# A nanobody along a strand of a Kribbella I36 protein

A leucine sits just past the end of a strand in our target, a peptidase inhibitor family I36 protein from Kribbella. All three binding loops of the starting nanobody, CDR1, CDR2 and CDR3, meet at this one residue.

Target sequence: MQLIRTLAVTAAVGSVVAGLGTIPAQAATGYARCPANRFCVFTGTNGSGVMAYFNDANDPNLGDTSGPRGMNNNIESIWNRRGDEWGLYNDANYKGGLTLILAGAKGNIEARYRNLATSVQDLRA

Starting nanobody: QVQLQESGGGLVAAGGSLRLSCAASGNVSSIKYRGWYRQAPGKERELVASILSSGFTNYADSVKGRFTISRDNAKNTVYLAMASLKPEDTAVYYCAADTNSIIILRDKGQPNPDYWGQGTQVTVSS

Structure prediction before any mutation:
């Protein structure tokens, strides 16, 4: 029974600090957890909650065991640090469009569209 | 605070070509999304072509290979080059724009932008 911590919590917790009087690295929080050149999704508003990210692979079903855990019907905010556009969709297989996320976009999904996305698609040509 | 003005519509024989223009004015630096939509009599308005901030373009299946969207950022203008026109392309064509970087999609998965032109009629005679 060990499914313990989110990516944000586990990232730096084990960092060695005791050697030379250094302090354990604090885990990044909020939007700062989003790596460069990634499309990041968050289960809370303002980059809060659990984070997952995509590079260039679509997720046709956030609810299956492939891809990021805990994102199905749970996305509330995003930061698109990629140069391409992404679609969020209510249904699997990119059906039932919800939002178009432009390159560089950062912010909250409109309240009535939060927690509905089941698929995510990179809209490259 | 964005105004859009279409031009270039008209009557053309089947197999012919037209180029539509959409000039933007007002707060044009805030525009993130540009698109062309059309509405035939008795039908729902549908996306024809769009161009995203990255330069990525998207086309309706019915116009792929025949229509080309392009832009001239110096003139704040987008174009729709339409070739091999068919009678079923007859419609009022609207240009549209959005200043938000997170854009609500309609039920069909098409962007639902905030700003619209008045429309220009394209009629393709058989």
């Amino acid at each position: 029974m060990q499914l313990i911590r989110t990516l944000a919590v586990t990232a730096a917790v084990g960092s060695v600090v005791a050697g030379l009087g250094t302090i354990p690295a604090q885990a990044a929080t909020g939007y700062a957890r989003c790596p460069a050149n990634r499309f990041c999704v968050f289960t809370g508003t303002n980059g809060s909650g659990v984070m997952a990210y995509f590079n260039d692979a679509n997720d046709p079903n956030l609810g299956d065991t492939s891809g990021p855990r805990g994102m199905n019907n749970n996305i509330e905010s995003i930061w698109n640090r990629r140069g391409d556009e992404w679609g969020l969709y209510n249904d699997a297989n990119y059906k039932g469009g919800l939002t178009l996320i432009l390159a560089g976009a950062k912010g909250n999904i409109e309240a009535r569209y939060r927690n509905l996305a089941t698929s995510v698609q990179d809209l490259r040509a | 605070q964005v105004q859009l003005q279409e031009s270039g519509g008209g009557l053309v024989a089947a197999g012919g070509s037209l180029r539509l223009s959409c000039a933007a004015s007002g707060n044009v630096s805030s525009i993130k999304y540009r698109g062309w939509y059309r509405q035939a009599p008795g039908k729902e308005r549908e996306l024809v072509a769009s161009i995203l901030s990255s330069g990525f373009t998207n086309y309706a299946d019915s116009v792929k290979g025949r229509f080309t969207i392009s832009r001239d950022n110096a003139k704040n203008t987008v174009y729709l080059a339409m070739a091999s026109l068919k009678p079923e392309d007859t419609a009022v064509y609207y240009c549209a724009a959005d200043t938000n970087s997170i854009i609500i999609l309609r039920d069909k998965g098409q962007p639902n932008p905030d700003y619209w032109g008045q429309g220009t009629q394209v009629t393709v005679s058989s």

Residues are numbered sequentially along each chain, with no antibody numbering scheme. The leucine is target L102, and CDR3 runs along the strand leading up to it, forming backbone hydrogen bonds with target L98, L100 and L102. CDR2 lies against target E85 and the target's C-terminal tail.

The complexes here are computer models, and every binding outcome is a prediction drawn from them. Each variant makes one change to the working design, the best nanobody so far, and is compared with it.

## CDR1 and CDR2

The first variant is Y33→N in CDR1, where the tyrosine has no lasting contact with the target. Predicted binding is much weaker, and the model cannot place the nanobody with confidence. Target contacts do not explain this, though the ring may support the nanobody's own loops. Y33 stays.

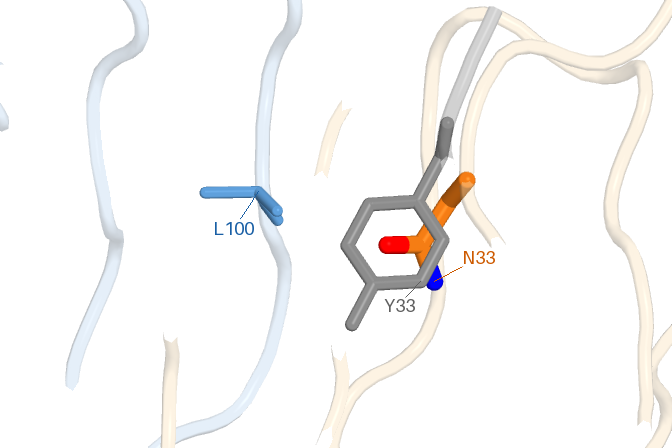
Y33→N near target L100, with the old side chain in gray, the new one in orange and target residues in blue. In every panel, a dashed line is a polar contact in that particular model; only those that persist from model to model count as bonds in the text.

In CDR2, F56→R replaces a ring that rests against target L123, R124 and A125. This gives stronger predicted binding. The arginine still lies against L123 and R124, and adds a salt bridge to target E85 and a hydrogen bond to the L123 backbone. Its long stem and charged tip probably suit a patch that offers both packing and polar partners. R56 enters the working design.

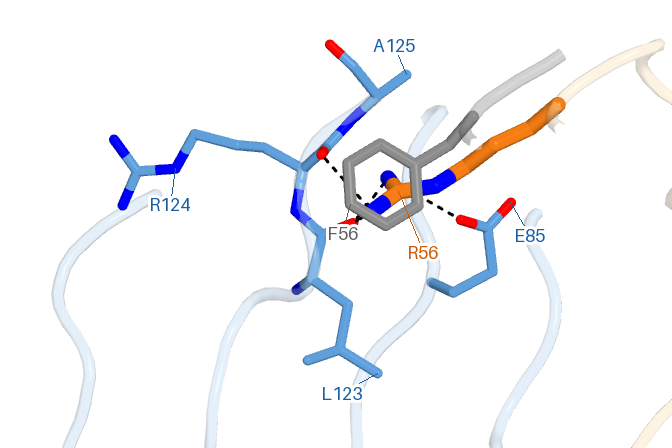
F56→R with target E85, L123, R124 and A125.

## The rim of the site

Nanobody I104, in CDR3, touches target E110 and Y113. With I104→T, predicted binding is about the same. Threonine keeps only Y113, while nanobody K32 loses target L102 and nanobody I102 loses target T99 and I101. This partly polar spot seems to tolerate a smaller branched residue, but the working design keeps isoleucine.

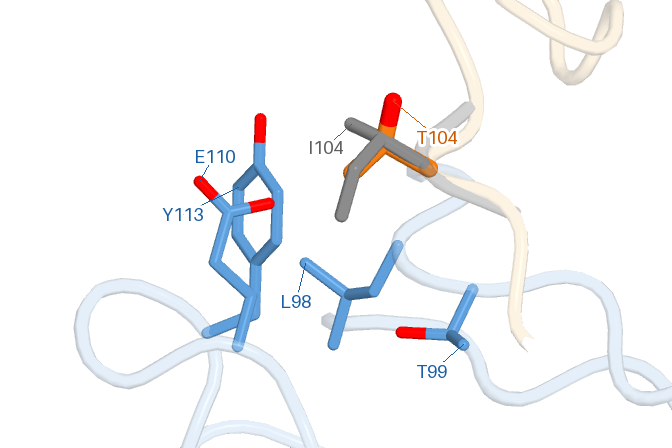
I104→T with target L98, T99, E110 and Y113.

R56→G removes the side chain that reaches target E85, L123 and R124. Predicted binding weakens. Glycine holds no steady contact, and nanobody K32 also parts from target L102. Losing the salt bridge and packing together is the likely cost, so R56 remains.

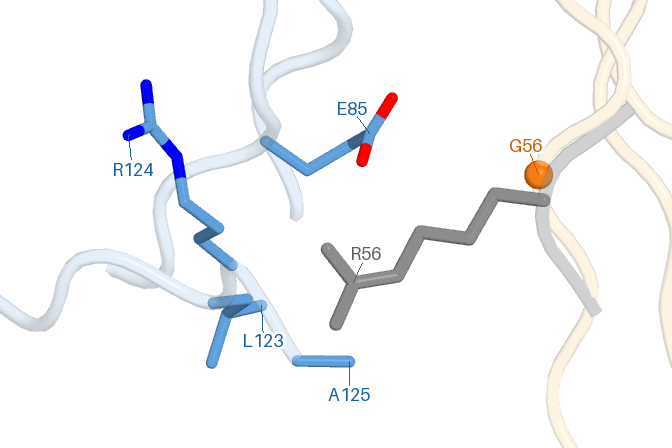
R56→G with target E85, L123, R124 and A125.

Farther along CDR3, G109→L adds a side chain where the nanobody only grazes target G97. The result is far weaker predicted binding. Leucine merely brushes target Y89 and G97, which explains little. Glycine can adopt backbone angles that other residues resist, and the loop may need that here. It is retained.

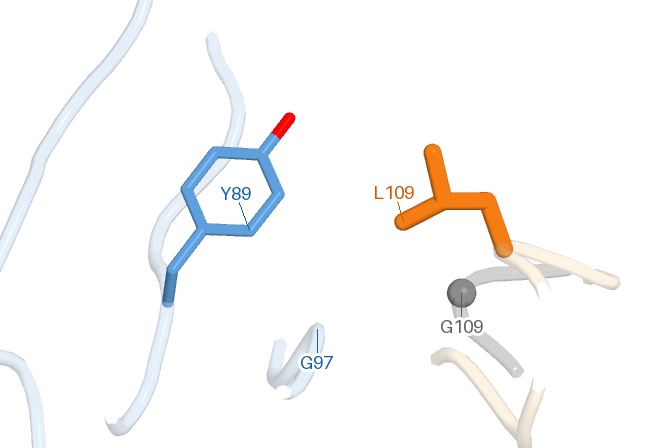
G109→L with target Y89 and G97.

R56→Y puts a ring in place of the arginine that pairs with target E85 and hydrogen bonds to target L123. Binding is predicted to be weaker. Tyrosine rests on target L123, R124 and A125, as phenylalanine did, and makes neither polar interaction. Packing on the tail alone appears to be worth less than what arginine offers, and R56 stays.

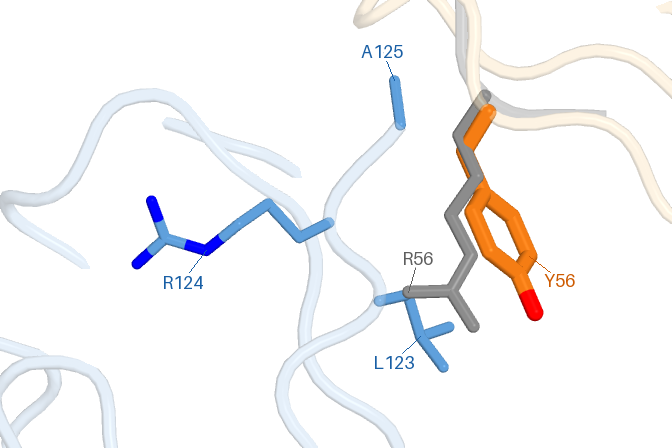
R56→Y with target L123, R124 and A125, the old nanobody overlaid on the new pose.

## CDR3 and the target strand

Nanobody I102 nestles among target I78, T99, I101 and G107. Changing it, I102→T, makes predicted binding much weaker, and no reliable pose emerges. Threonine is branched like isoleucine but smaller and polar, so it probably covers the two target isoleucines poorly and brings a hydroxyl into a greasy spot. The change is dropped.

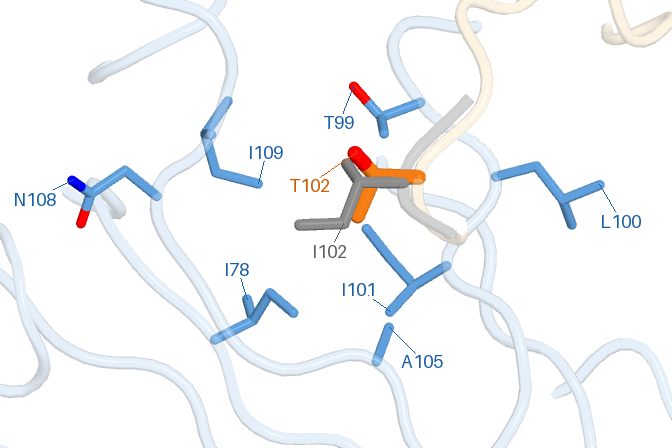
I102→T with target I78, T99, L100, I101, A105, N108 and I109.

P111→G alters a CDR3 proline that only skims target L100. Predicted binding is far weaker here. Glycine makes no consistent contact, although nanobody L52 now reaches target L100. So light a lost contact hardly accounts for the result; more plausibly, the rigid proline helps hold CDR3 in shape. It stays.

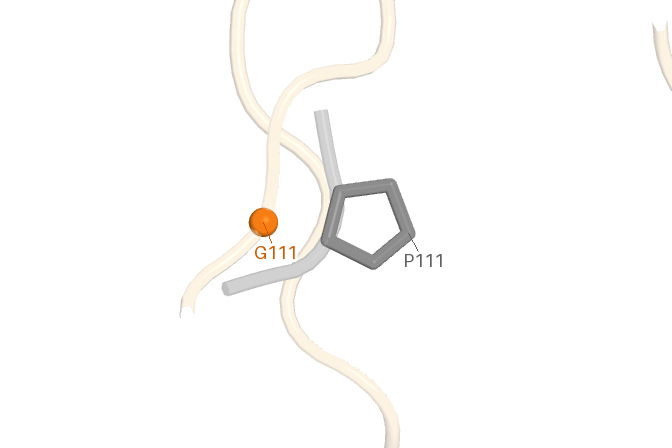
P111→G, with the old nanobody overlaid on the new pose and no target residue close enough to draw.

Nanobody S101 makes a backbone hydrogen bond with target L102 and lies against both L102 and A105 of the target. S101→K leaves predicted binding much weaker. Lysine keeps all of those contacts, so they do not reveal the cause. A long side chain may be hard to accommodate where the backbones come so close, and the working design is unchanged.

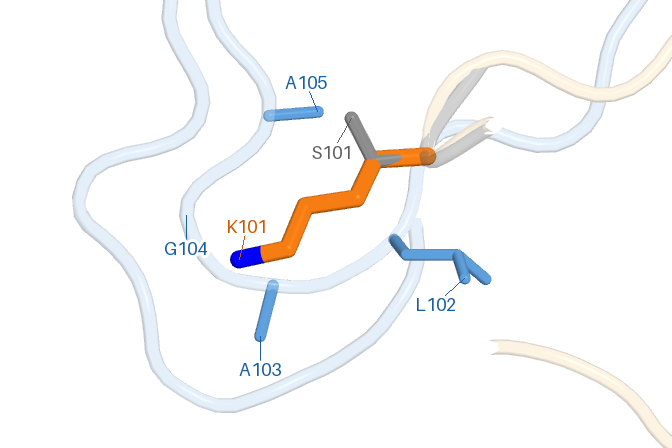
S101→K with target L102, A103, G104 and A105.

Nanobody I103 bonds to target L100 through its backbone and packs against target L100 and L102. For I103→L, the prediction is weaker binding. Leucine has the same partners, which leaves shape as a possible reason: isoleucine branches next to the backbone, favors an extended strand and may fit these leucines better. I103 is kept.

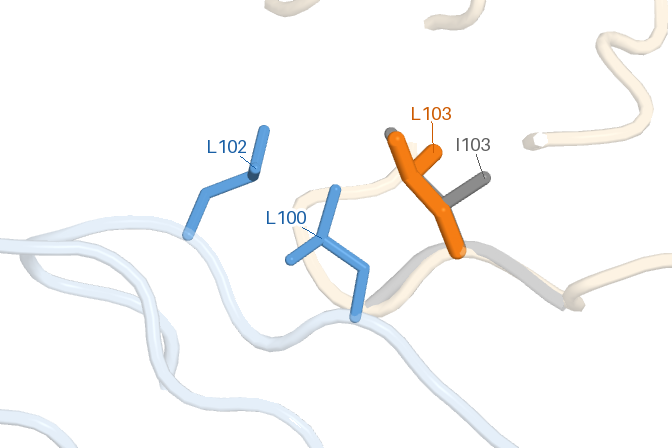
I103→L with target L100 and L102.

S101→L offers a nonpolar replacement for the serine beside target L102 and A105. Predicted binding comes out much weaker. The local contacts survive, but the pose shifts and nanobody R56 loses target R124. Since lysine and leucine both fare badly, bulk looks a likelier problem than charge. Leucine is set aside.

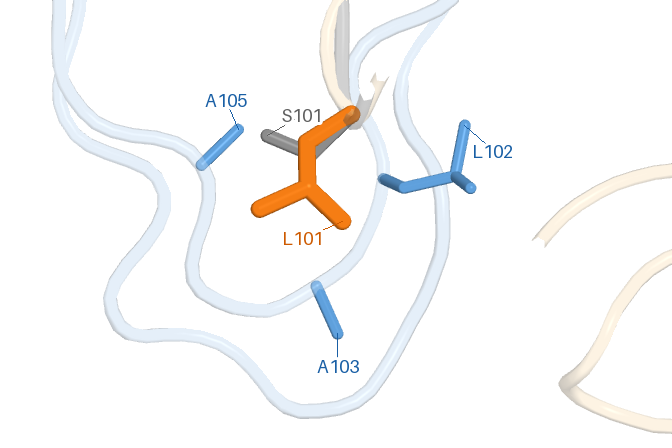
S101→L with target L102, A103 and A105.

I102→M lengthens the side chain that sits among target I78, T99, I101 and G107. Predicted binding is weaker. Methionine keeps those partners and adds target N108, and nanobody P111 settles on target L100. However, nanobody K32 and S101 stop packing on target L102, and nanobody I104 loses target E110. The spot seems to favor isoleucine's compact shape as well as its nonpolar character, and I102 remains.

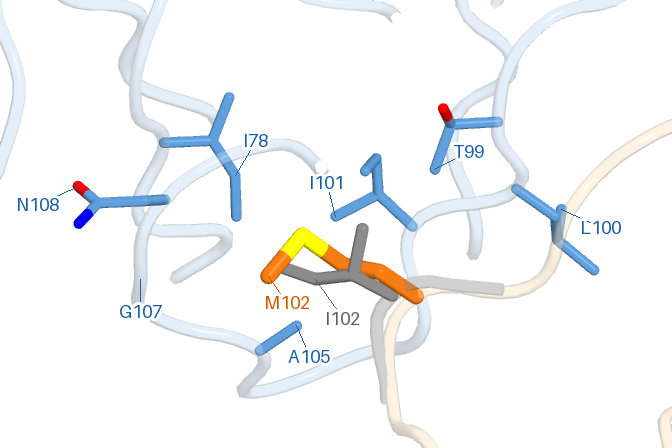
I102→M with target I78, T99, L100, I101, A105, G107 and N108.

## Between target L102 and the helix

I104→W enlarges the residue touching target E110 and the helix residue Y113. The model predicts weaker binding. Tryptophan keeps both partners, reaches target T99 and I109, and hydrogen bonds to E110, while nanobody S101 no longer packs on target L102. The big ring may gain its contacts by disturbing the neighboring strand pairing. It is not adopted.

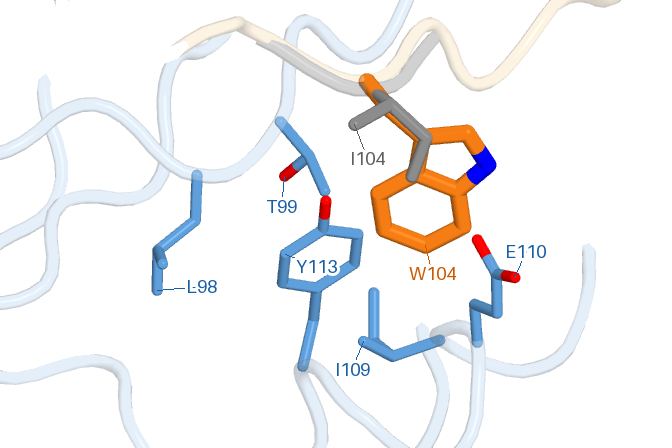
I104→W with target L98, T99, I109, E110 and Y113.

S101→G strips away the side chain beside target L102 and A105. Predicted binding is stronger. Glycine gives up that packing but keeps the backbone hydrogen bond to target L102. Nanobody P111 now rests on target L100, while nanobody K32 loses target L102 and nanobody I102 loses target T99. Taken with lysine and leucine, this suggests that a tight spot, or a need for backbone freedom, favors the smallest residue. G101 joins R56 in the working design.

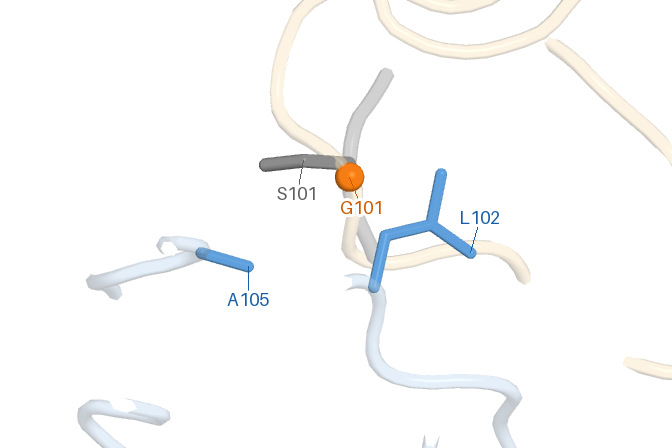
S101→G with target L102 and A105.

I103→Y places a ring where isoleucine meets target L100 and L102. Much weaker predicted binding follows. Tyrosine keeps both partners and the backbone bond. Nanobody K32 gains target L102 and G104, and nanobody S53 hydrogen bonds to the backbone of target A103, but nanobody I102 loses target I101 and nanobody P111 leaves target L100. The ring probably unsettles the fit of CDR3, again pointing to shape. I103 stays.

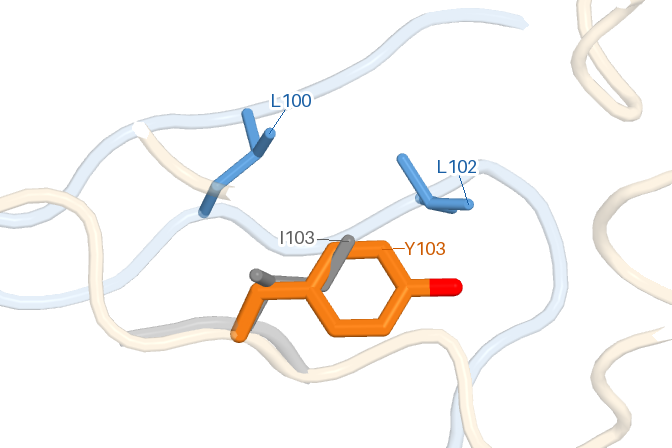
I103→Y with target L100 and L102.

R106→E reverses the charge of a CDR3 residue with no persistent target contact. Predicted binding turns out weaker. Glutamate does form a salt bridge with target R112, but nanobody P111 loses target L100. An exposed charge pair may gain little in water, and arginine may help organize the loop, though the contacts leave the cause open. R106 is kept.

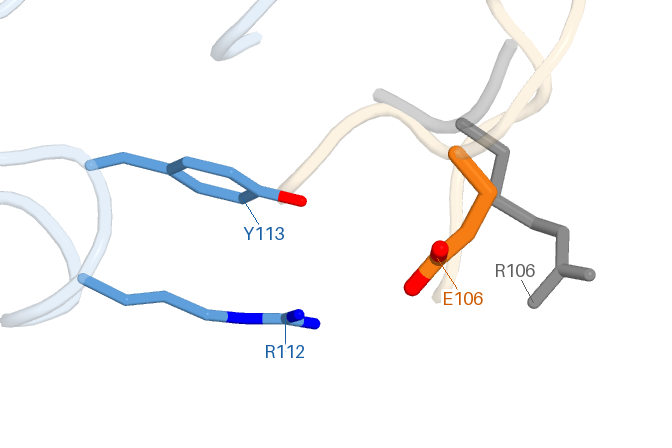
R106→E with target R112 and Y113.

## The whole interface

The best design is F56→R + S101→G. Its predicted binding is much stronger than that of the starting nanobody, and its interface is modeled with confidence.

Final nanobody: QVQLQESGGGLVAAGGSLRLSCAASGNVSSIKYRGWYRQAPGKERELVASILSSGRTNYADSVKGRFTISRDNAKNTVYLAMASLKPEDTAVYYCAADTNGIIILRDKGQPNPDYWGQGTQVTVSS

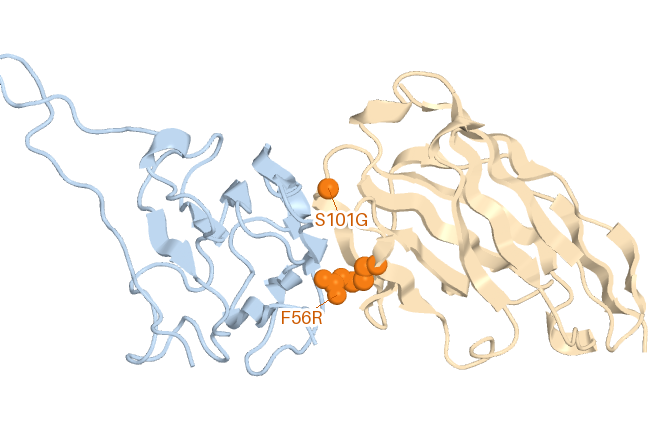
The final complex, with the target in pale blue, the nanobody in pale orange and the changed side chains as orange spheres.

The predictions favor a CDR3 that pairs with the target strand, with nanobody G101, I103 and L105 hydrogen bonding to the backbones of target L102, L100 and L98 respectively. On the nanobody, position 101 does best with glycine. Position 102 favors isoleucine against target I78 and I101, and position 103 favors it against target L100 and L102. Position 104 accepts isoleucine or threonine beside target Y113. Nanobody L105 and L52 also pack against the target, though neither is varied here. In CDR2, arginine is the preferred residue at 56, where it pairs with target E85.

The predictions argue against bulk at nanobody 101, large rings at 103 and 104, and a polar or longer residue at 102. They also favor leaving nanobody Y33, R106, G109 and P111 alone, little as these touch the target. Extra contacts, even a new salt bridge, do not by themselves bring stronger predicted binding.